# Mutating a nanobody against a Rap1a immunity protein domain

The target is a Rap1a immunity protein domain-containing protein from Alphaproteobacteria.

Target sequence: MKKWFVLSFAVTGLILMSAAPGNAFFELGKTLKIKCSSDPNSYDRAFCLGYISGIADTLKDGNKINDFKACIPDDVIEEQILAVVREFLKENPGNLQYTADDLVAFAFQDAFPCQ

Starting nanobody, numbered sequentially along the chain: QVQLVESGGGLVQAGGSLRLSCAASGRGSNFVIQGWFRQAPGKEREIVGAIDVLASTEYYADSVRGRVTISRDYAQNTVYLQMNSLKPEDTAVYYCAATRQYAELGPIGPDDLDYWGQGTQVTVSS

The predicted pose of the binder on its target:
């Protein structure tokens, strides 16, 4: 277990010798869409901006996410990447079941192609 | 707009191999699903295989499993279908197809694809 033992995600409520596996969980397209559409002063909007900016920074360094790459110009600002993500999630509602990191990387590849 | 262009079809003897190519071009050709369908005379169009780019998974019809491989060249925006151990029943028009979004979990059918190529004939002789 990591630094702090967290009681297992308990469906049962009994005191048992349960393995307390951490859940791997991913931000999904549908939840990211809600957060990116939230009030500009909300915690959810700040989460959205931090999330998509982290992905943009990763791609700007020449790294790939799920084999996606993008060539984001140095003068592109946070407002512009937010607009790209908001438009992509709005216009592609069929993709909201996918993980948010893959969707955002895919959207940036589409908006900022290399070549 | 978006174009899908198939190539590599032709006549081949049973037991032979063939590689089909599908080049995609035009704005909006960054697809989530890319795949191959075929239609034999008098039959319905059926999936051969597909790639889900976002899930990083490949899907193949049972009738061709183990004999075909899909691969993707991102740099050239091209999808390939390698077909081996070809049989006369593989004779069909083969279509490249793609979509930019995919809402369903389950078998990919023709109605799930928004973009289609013109098709390329594959004929497998005895």
């Amino acid at each position: 277990m990591k630094k702090w033992f967290v009681l297992s995600f308990a469906v049962t409520g009994l005191i048992l010798m349960s393995a307390a596996p951490g859940n791997a969980f991913f931000e999904l397209g549908k939840t990211l869409k809600i957060k990116c559409s939230s009030d500009p002063n909300s915690y959810d909007r700040a989460f959205c901006l931090g999330y998509i900016s982290g992905i943009a920074d990763t791609l700007k360094d020449g790294n790939k996410i799920n084999d996606f790459k993008a060539c984001i110009p140095d003068d592109v600002i946070e407002e512009q990447i937010l607009a790209v993500v908001r438009e992509f999630l709005k216009e592609n509602p069929g993709n909201l079941q996918y993980t948010a990191d893959d969707l955002v990387a895919f959207a940036f590849q589409d908006a900022f192609p290399c070549q | 707009q978006v174009q899908l262009v198939e190539s590599g079809g032709g006549l081949v003897q049973a037991g032979g191999s063939l590689r089909l190519s599908c080049a995609a071009s035009g704005r909006g050709s960054n697809f989530v699903i890319q795949g191959w369908f075929r239609q034999a005379p008098g039959k319905e169009r059926e999936i051969v295989g597909a790639i889900d780019v976002l899930a990083s998974t490949e899907y193949y019809a049972d009738s061709v499993r183990g004999r075909v491989t899909i691969s993707r060249d991102y740099a050239q925006n091209t999808v390939y279908l390698q077909m081996n151990s070809l049989k006369p029943e593989d004779t069909a028009v083969y279509y490249c197809a793609a979509t930019r979004q995919y809402a369903e979990l389950g078998p990919i059918g023709p109605d799930d694809l928004d973009y289609w190529g013109q098709g390329t004939q594959v004929t497998v002789s005895s």

Every structure and binding outcome here is a computational prediction, not a measurement.

## Serine 56 to leucine

Does mutating the binder's serine 56 to leucine leave its affinity intact?

Prediction: No, affinity drops.

Ser56, in the CDR2 binding loop, hydrogen bonds to the target's Asn66. Leucine rests against that residue but has no hydroxyl to bond with, and the binder's Leu54 also loses touch with target Leu103. The starting nanobody remains the parent sequence, the best so far.

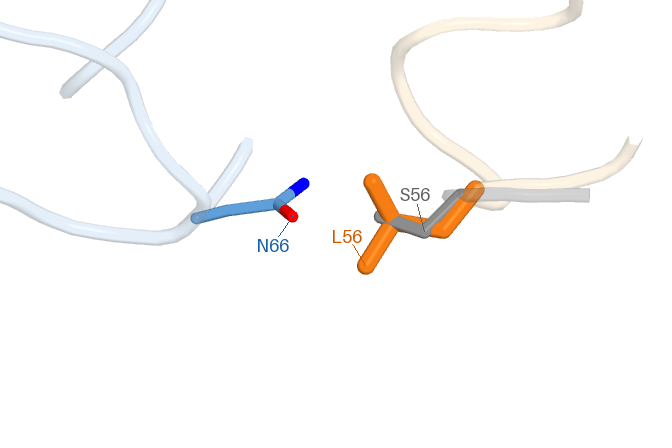
Serine 56 to leucine beside Asn66, with the old side chain gray, the new one orange and the target blue. Only one of the repeated predictions is pictured each time, with dashes for its possible hydrogen bonds; only those that persist from model to model count as bonds in the text.

## Glutamine 101 to glutamate

Does the nanobody bind worse than the parent sequence after mutating glutamine 101 to glutamate?

Prediction: No, it binds better.

This CDR3 position keeps its packing and backbone-directed hydrogen bond at target Gly94, though contact with Asn92 fades. Next door, the binder's Tyr102 trades a backbone hydrogen bond to target Gln97 for packing against Gln97 and Tyr98, which may explain the gain. This design becomes the parent sequence.

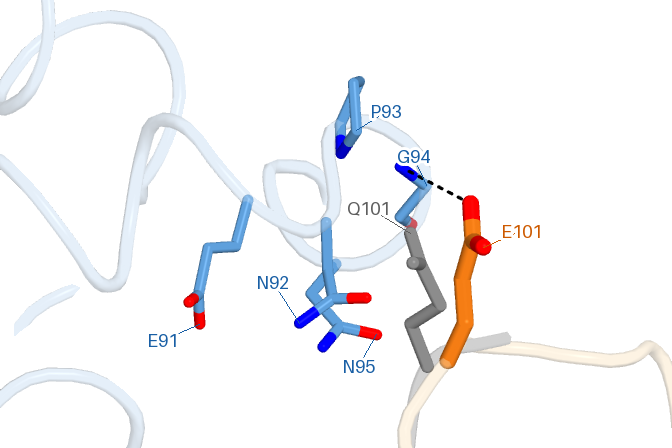
Glutamine 101 to glutamate beside the target's Glu91 through Asn95.

## Valine 32 to proline, glutamate 104 to aspartate, aspartate 111 to glutamate

Briefly, what do these three mutations do to binding?

Prediction: Little or nothing, so the parent sequence stays.

In CDR1, Val32 lies against target Tyr98 and Phe106; proline keeps only Phe106. CDR3 positions 104 and 111 make no lasting target contact in either form. The binder's Val53 gains a backbone hydrogen bond to target Asn66, and framework Tyr74 meets Phe68. However, the binder's Asn30 and Glu101 lose hydrogen bonds to the target backbone, so gains and losses may cancel.

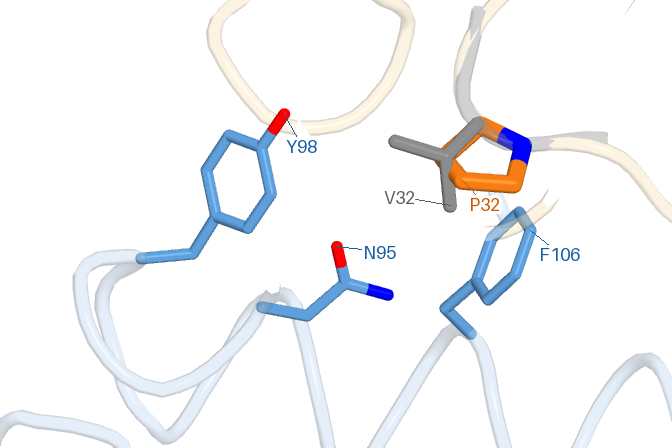
Valine 32 to proline with target Asn95, Tyr98 and Phe106.

## Glycine 109 to arginine

Would mutating glycine 109 to arginine raise or lower binding relative to the parent sequence?

Prediction: Lower it, most likely.

Neither residue holds a contact with the target, but replacing flexible glycine may reshape CDR3. The binder's Tyr102 swaps its packing on target Gln97 and Tyr98 for the earlier backbone hydrogen bond, and Asn30 loses its bond to target Phe106. New contacts from binder Ala103 to Gly94 and Gln97 apparently cannot compensate.

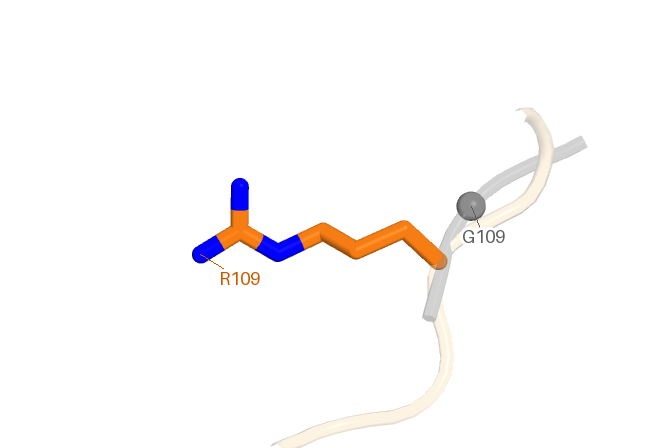
Glycine 109 to arginine, with no target residue close enough to draw.

## Serine 56 to asparagine

How does mutating serine 56 to asparagine affect binding?

Prediction: Negatively, most likely.

Asparagine can form hydrogen bonds, yet here it only grazes target Asn66. The binder's Tyr102 again exchanges its packing for a backbone bond, while Ala103 meets target Gly94. Both replacements for Ser56 lose the Asn66 bond, suggesting that serine's short reach matters alongside its polarity.

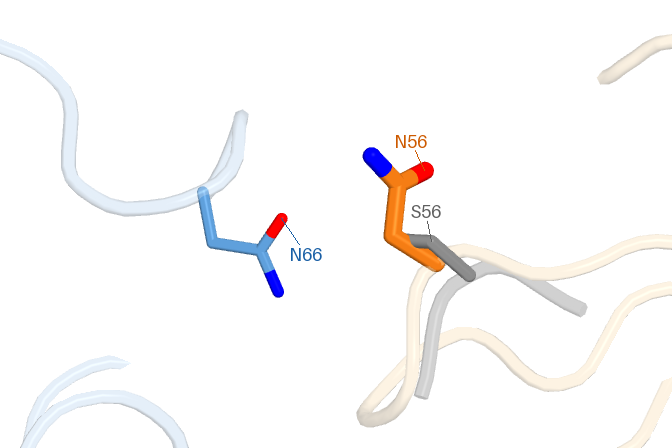
Serine 56 to asparagine beside target Asn66.

## Aspartate 111 to glutamate

Does mutating aspartate 111 to glutamate, on its own, affect binding?

Prediction: It doesn't appear to.

The side chain lengthens by one carbon, keeps its negative charge and still has no stable contact with the target. The parent sequence is unchanged.

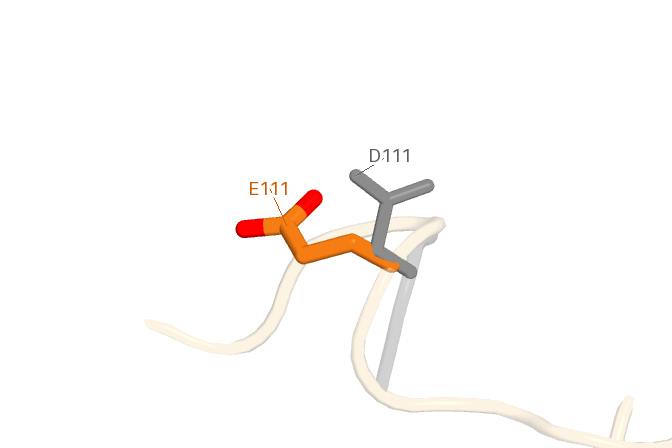
Aspartate 111 to glutamate, with no target residue within drawing range.

## Leucine 54 to lysine

Does affinity survive mutating leucine 54 to lysine?

Prediction: No, it drops sharply.

Leu54 in CDR2 nestles among the target's Phe68, Tyr98, Asp102 and Phe106, with its backbone bonded to Asn66. With lysine, no reliable bound arrangement emerges. Burying a charge among aromatic rings is probably too costly, even with Asp102 nearby.

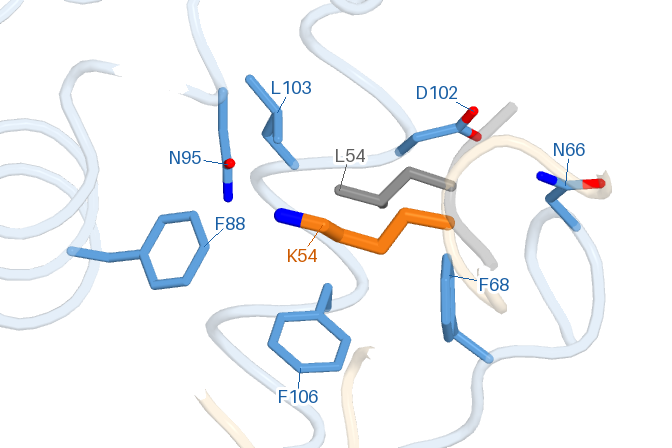
Leucine 54 to lysine among target residues including Asn66, Phe68, Asp102, Leu103 and Phe106.

## Isoleucine 33 to glutamine, glutamate 101 to tyrosine, tyrosine 102 to leucine

Is this triple mutant a worse binder than the parent sequence?

Prediction: Yes, far worse.

In the parent sequence, CDR1's Ile33 only brushes target Tyr98, while Glu101 and Tyr102 hold the target's Gly94, Asn95, Gln97 and Tyr98. The mutant cannot be placed on the target with confidence. Altering both CDR3 contacts is a plausible cause, but no single mutation can be blamed.

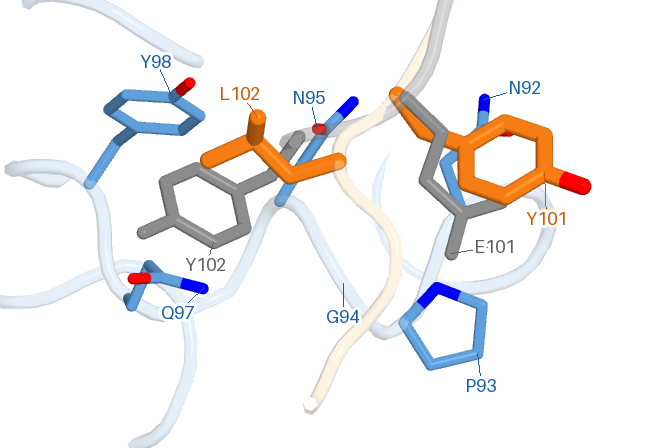
Glutamate 101 to tyrosine and tyrosine 102 to leucine, overlaid on the parent sequence's pose near target Gly94, Asn95, Gln97 and Tyr98.

## Alanine 55 to histidine

In short, what does mutating alanine 55 to histidine mean for binding?

Prediction: It impairs it severely.

Ala55 in CDR2 makes only glancing contact with target Tyr98, whereas histidine packs against it. That added contact does not explain the decline. The ring may be awkward to accommodate beside the binder's Leu54.

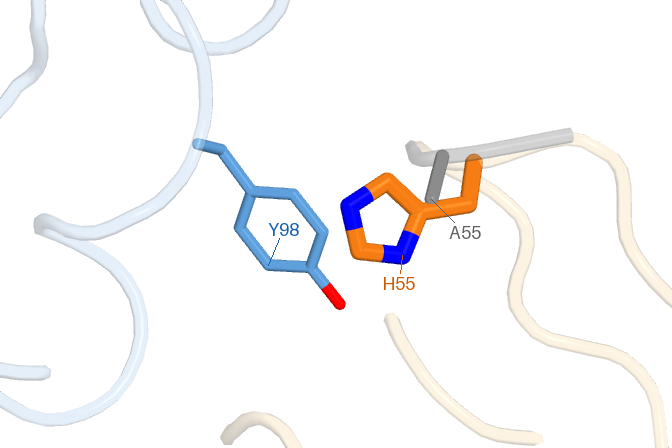
Alanine 55 to histidine beside target Tyr98.

## Valine 32 to glutamine

Should mutating valine 32 to glutamine strengthen or weaken binding?

Prediction: Weaken it, most likely.

Glutamine keeps target Phe106 and hydrogen bonds to Asn95, but gives up Tyr98. The binder's Leu54 and Arg100 lose their backbone bonds to Asn66 and Asn95, respectively, and Asp52 stops packing on Tyr98. Despite new contacts from binder Ala55 and Tyr102, the longer side chain seems to unsettle its surroundings.

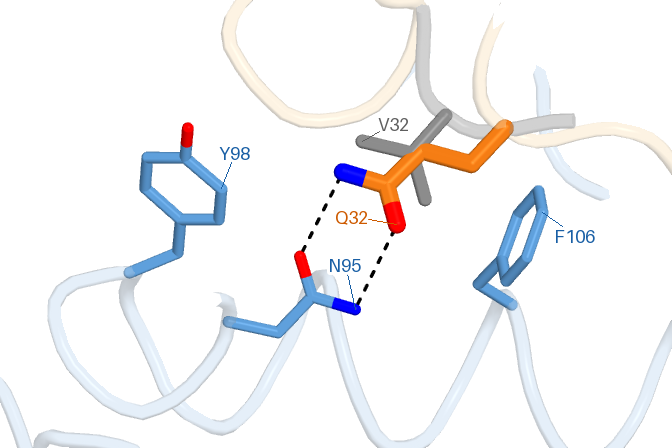
Valine 32 to glutamine with target Asn95, Tyr98 and Phe106.

## Asparagine 30 to glutamate

What is the impact of mutating asparagine 30 to glutamate?

Prediction: Strongly negative for binding, most likely.

Asn30 in CDR1 hydrogen bonds to the backbone of target Phe106 and sits against Phe106 and Asp110. Glutamate lacks asparagine's hydrogen bond donor and would bring negative charge toward Asp110. Either could explain why the modelled complex becomes uncertain.

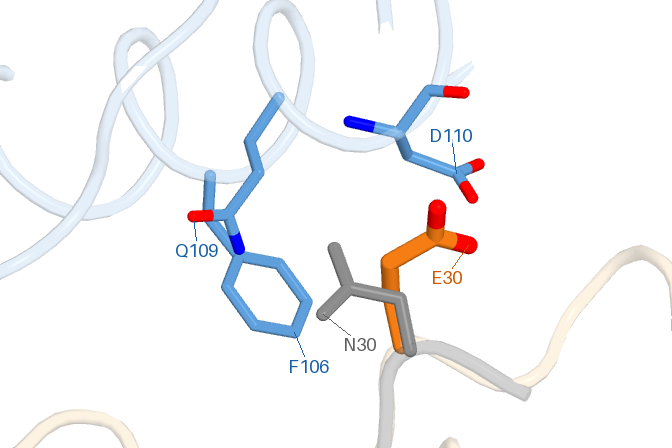
Asparagine 30 to glutamate, overlaid on the parent sequence's pose near target Phe106, Gln109 and Asp110.

## Valine 32 to leucine

Does mutating valine 32 to leucine change how well the nanobody binds?

Prediction: It seems to: binding weakens greatly.

Leucine is hydrophobic like valine, yet yields no convincing fit where valine meets target Tyr98 and Phe106. Compact proline was tolerated in a triple mutant, while longer glutamine and leucine both fare poorly, so space here is probably tight.

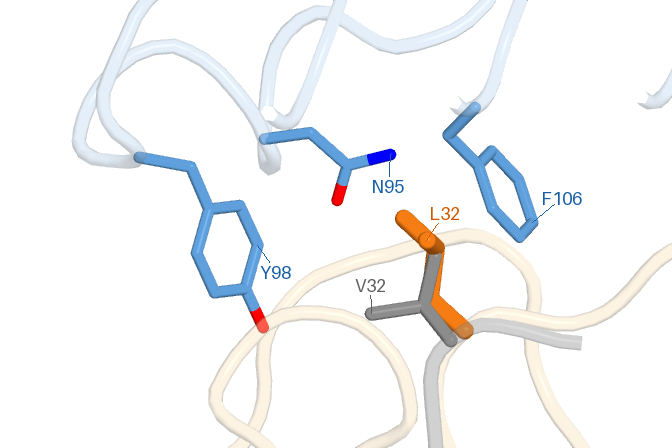
Valine 32 to leucine with target Asn95, Tyr98 and Phe106.

## Valine 53 to proline, alanine 55 to lysine, tyrosine 102 to tryptophan

Do these three mutations preserve affinity?

Prediction: No, it falls steeply.

Beforehand, Val53 touches target Phe68, Ala55 skims Tyr98, and Tyr102 lies against Gln97 and Tyr98. Afterward, the binder's position is unresolved. Proline could distort CDR2, and lysine or tryptophan could crowd Tyr98, but their effects cannot be separated.

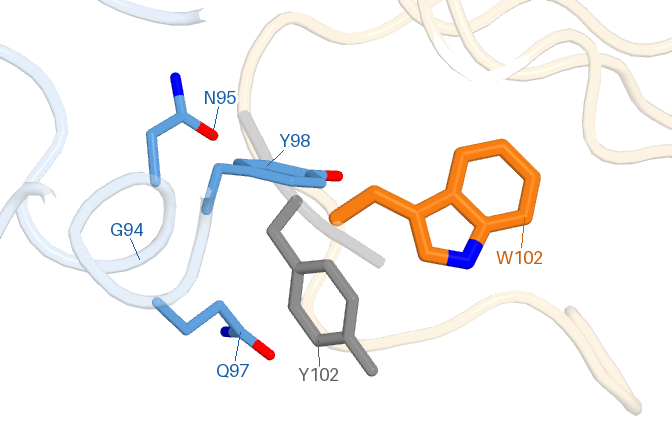
Tyrosine 102 to tryptophan, overlaid on the parent sequence's pose near target Gly94, Asn95, Gln97 and Tyr98.

## Phenylalanine 31 to threonine

Is binding worse than in the parent sequence after mutating phenylalanine 31 to threonine?

Prediction: No, it is about the same.

Both side chains at this CDR1 position hardly reach target Phe106, so the ring seems dispensable. The binder's Arg100 gains a salt bridge to target Asp110, while Asn30 loses its bond to Phe106. The mutation is not carried forward.

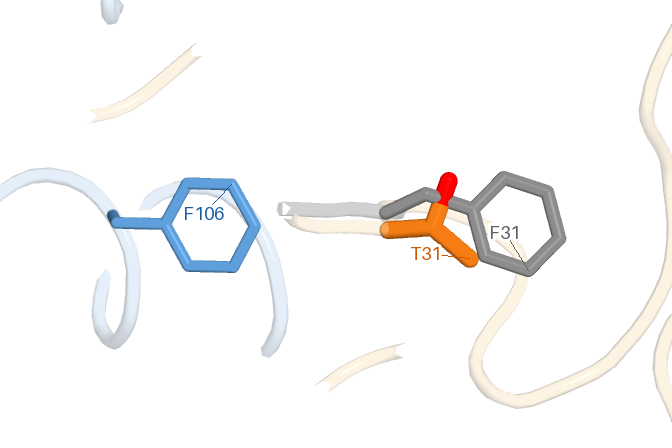
Phenylalanine 31 to threonine beside target Phe106.

## Glutamine 34 to threonine, glutamate 104 to aspartate, aspartate 111 to glutamate

Briefly, how does binding respond to this trio?

Prediction: It improves, making this the new parent sequence.

None of these positions, in CDR1 and CDR3, consistently touches the target before or after. Yet the binder's Val53 gains a backbone bond to target Asn66, and Tyr74 packs against Phe68. Both contacts also appeared when the same acidic swaps accompanied Pro32, but this time nothing is lost. The effect is presumably indirect. Glu111 alone was neutral, and neither Thr34 nor Asp104 is tested alone.

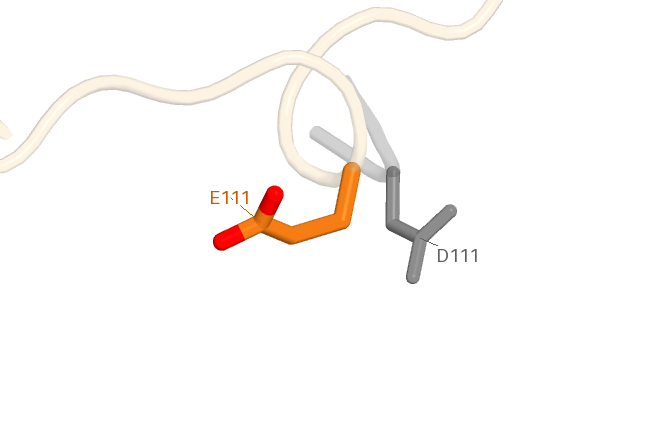
Aspartate 111 to glutamate, with no target residue near enough to show.

## Glutamate 101 to glutamine

Would mutating glutamate 101 back to glutamine raise or lower binding?

Prediction: Neither; binding likely stays about level.

Glutamine keeps the contact that glutamate now makes with target Asn92, but lets go of Gly94, which binder Tyr102 picks up. The binder's Arg100 shifts its salt bridge from target Glu91 to Asp110, and Tyr74 leaves target Gln109. Glu101 stays, though its earlier advantage seems to depend on the surrounding sequence.

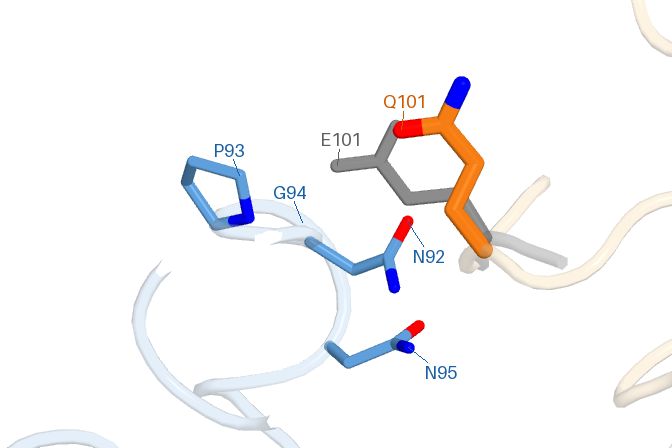
Glutamate 101 to glutamine beside the target's Asn92 through Asn95.

## Valine 32 to leucine, arginine 100 to lysine, tyrosine 102 to valine

How would you describe the combined impact on binding?

Prediction: Very negative, most likely.

In the parent sequence, Val32 and Tyr102 both touch target Tyr98, while CDR3's Arg100 pairs with Glu91 and bonds to Asn95 through its backbone. The mutant has no dependable binding pose. Leu32 was already damaging alone, so this says little about the other mutations.

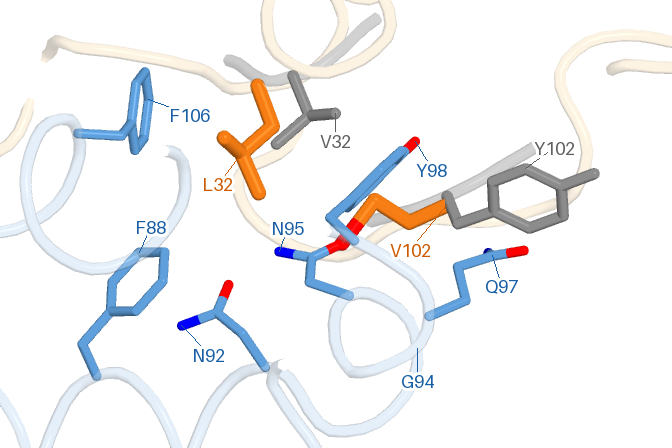
Valine 32 to leucine and tyrosine 102 to valine near target residues including Asn95, Gln97, Tyr98 and Phe106.

## The best design

The best design carries glutamine 34 to threonine, glutamine 101 to glutamate, glutamate 104 to aspartate and aspartate 111 to glutamate. It is predicted to bind far better than the starting nanobody, with a confidently modelled interface.

Final sequence: QVQLVESGGGLVQAGGSLRLSCAASGRGSNFVITGWFRQAPGKEREIVGAIDVLASTEYYADSVRGRVTISRDYAQNTVYLQMNSLKPEDTAVYYCAATREYADLGPIGPEDLDYWGQGTQVTVSS

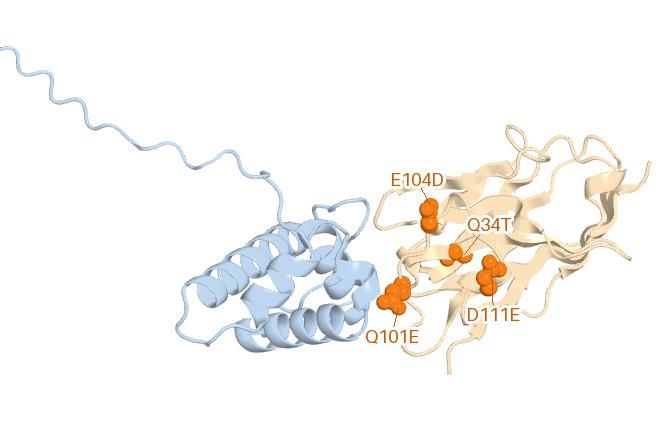
The final complex, with the target pale blue, the binder pale orange and side chains that differ from the start as orange spheres.

## What this target wants

The predictions favor hydrophobic cover for the target's Phe68, Tyr98 and Phe106. The binder's Leu54 reaches all three, supported by compact Val32, Val53 and Ala55, with framework Tyr74 against Phe68.

Around that core, they favor precisely placed polar groups: binder Ser56 for target Asn66, Asp52 for Tyr98, and neutral Asn30 for the Phe106 backbone. In CDR3, the preferred design uses positive Arg100 opposite Glu91, glutamate at 101 (glutamine also serves in the final sequence), and aromatic Tyr102 against Gln97 and Tyr98.

They disfavor charge at binder positions 30 and 54, longer side chains at 32, 55 and 56, and arginine in place of Gly109. With the direct contacts preserved, modest mutations away from the interface can still improve predicted binding.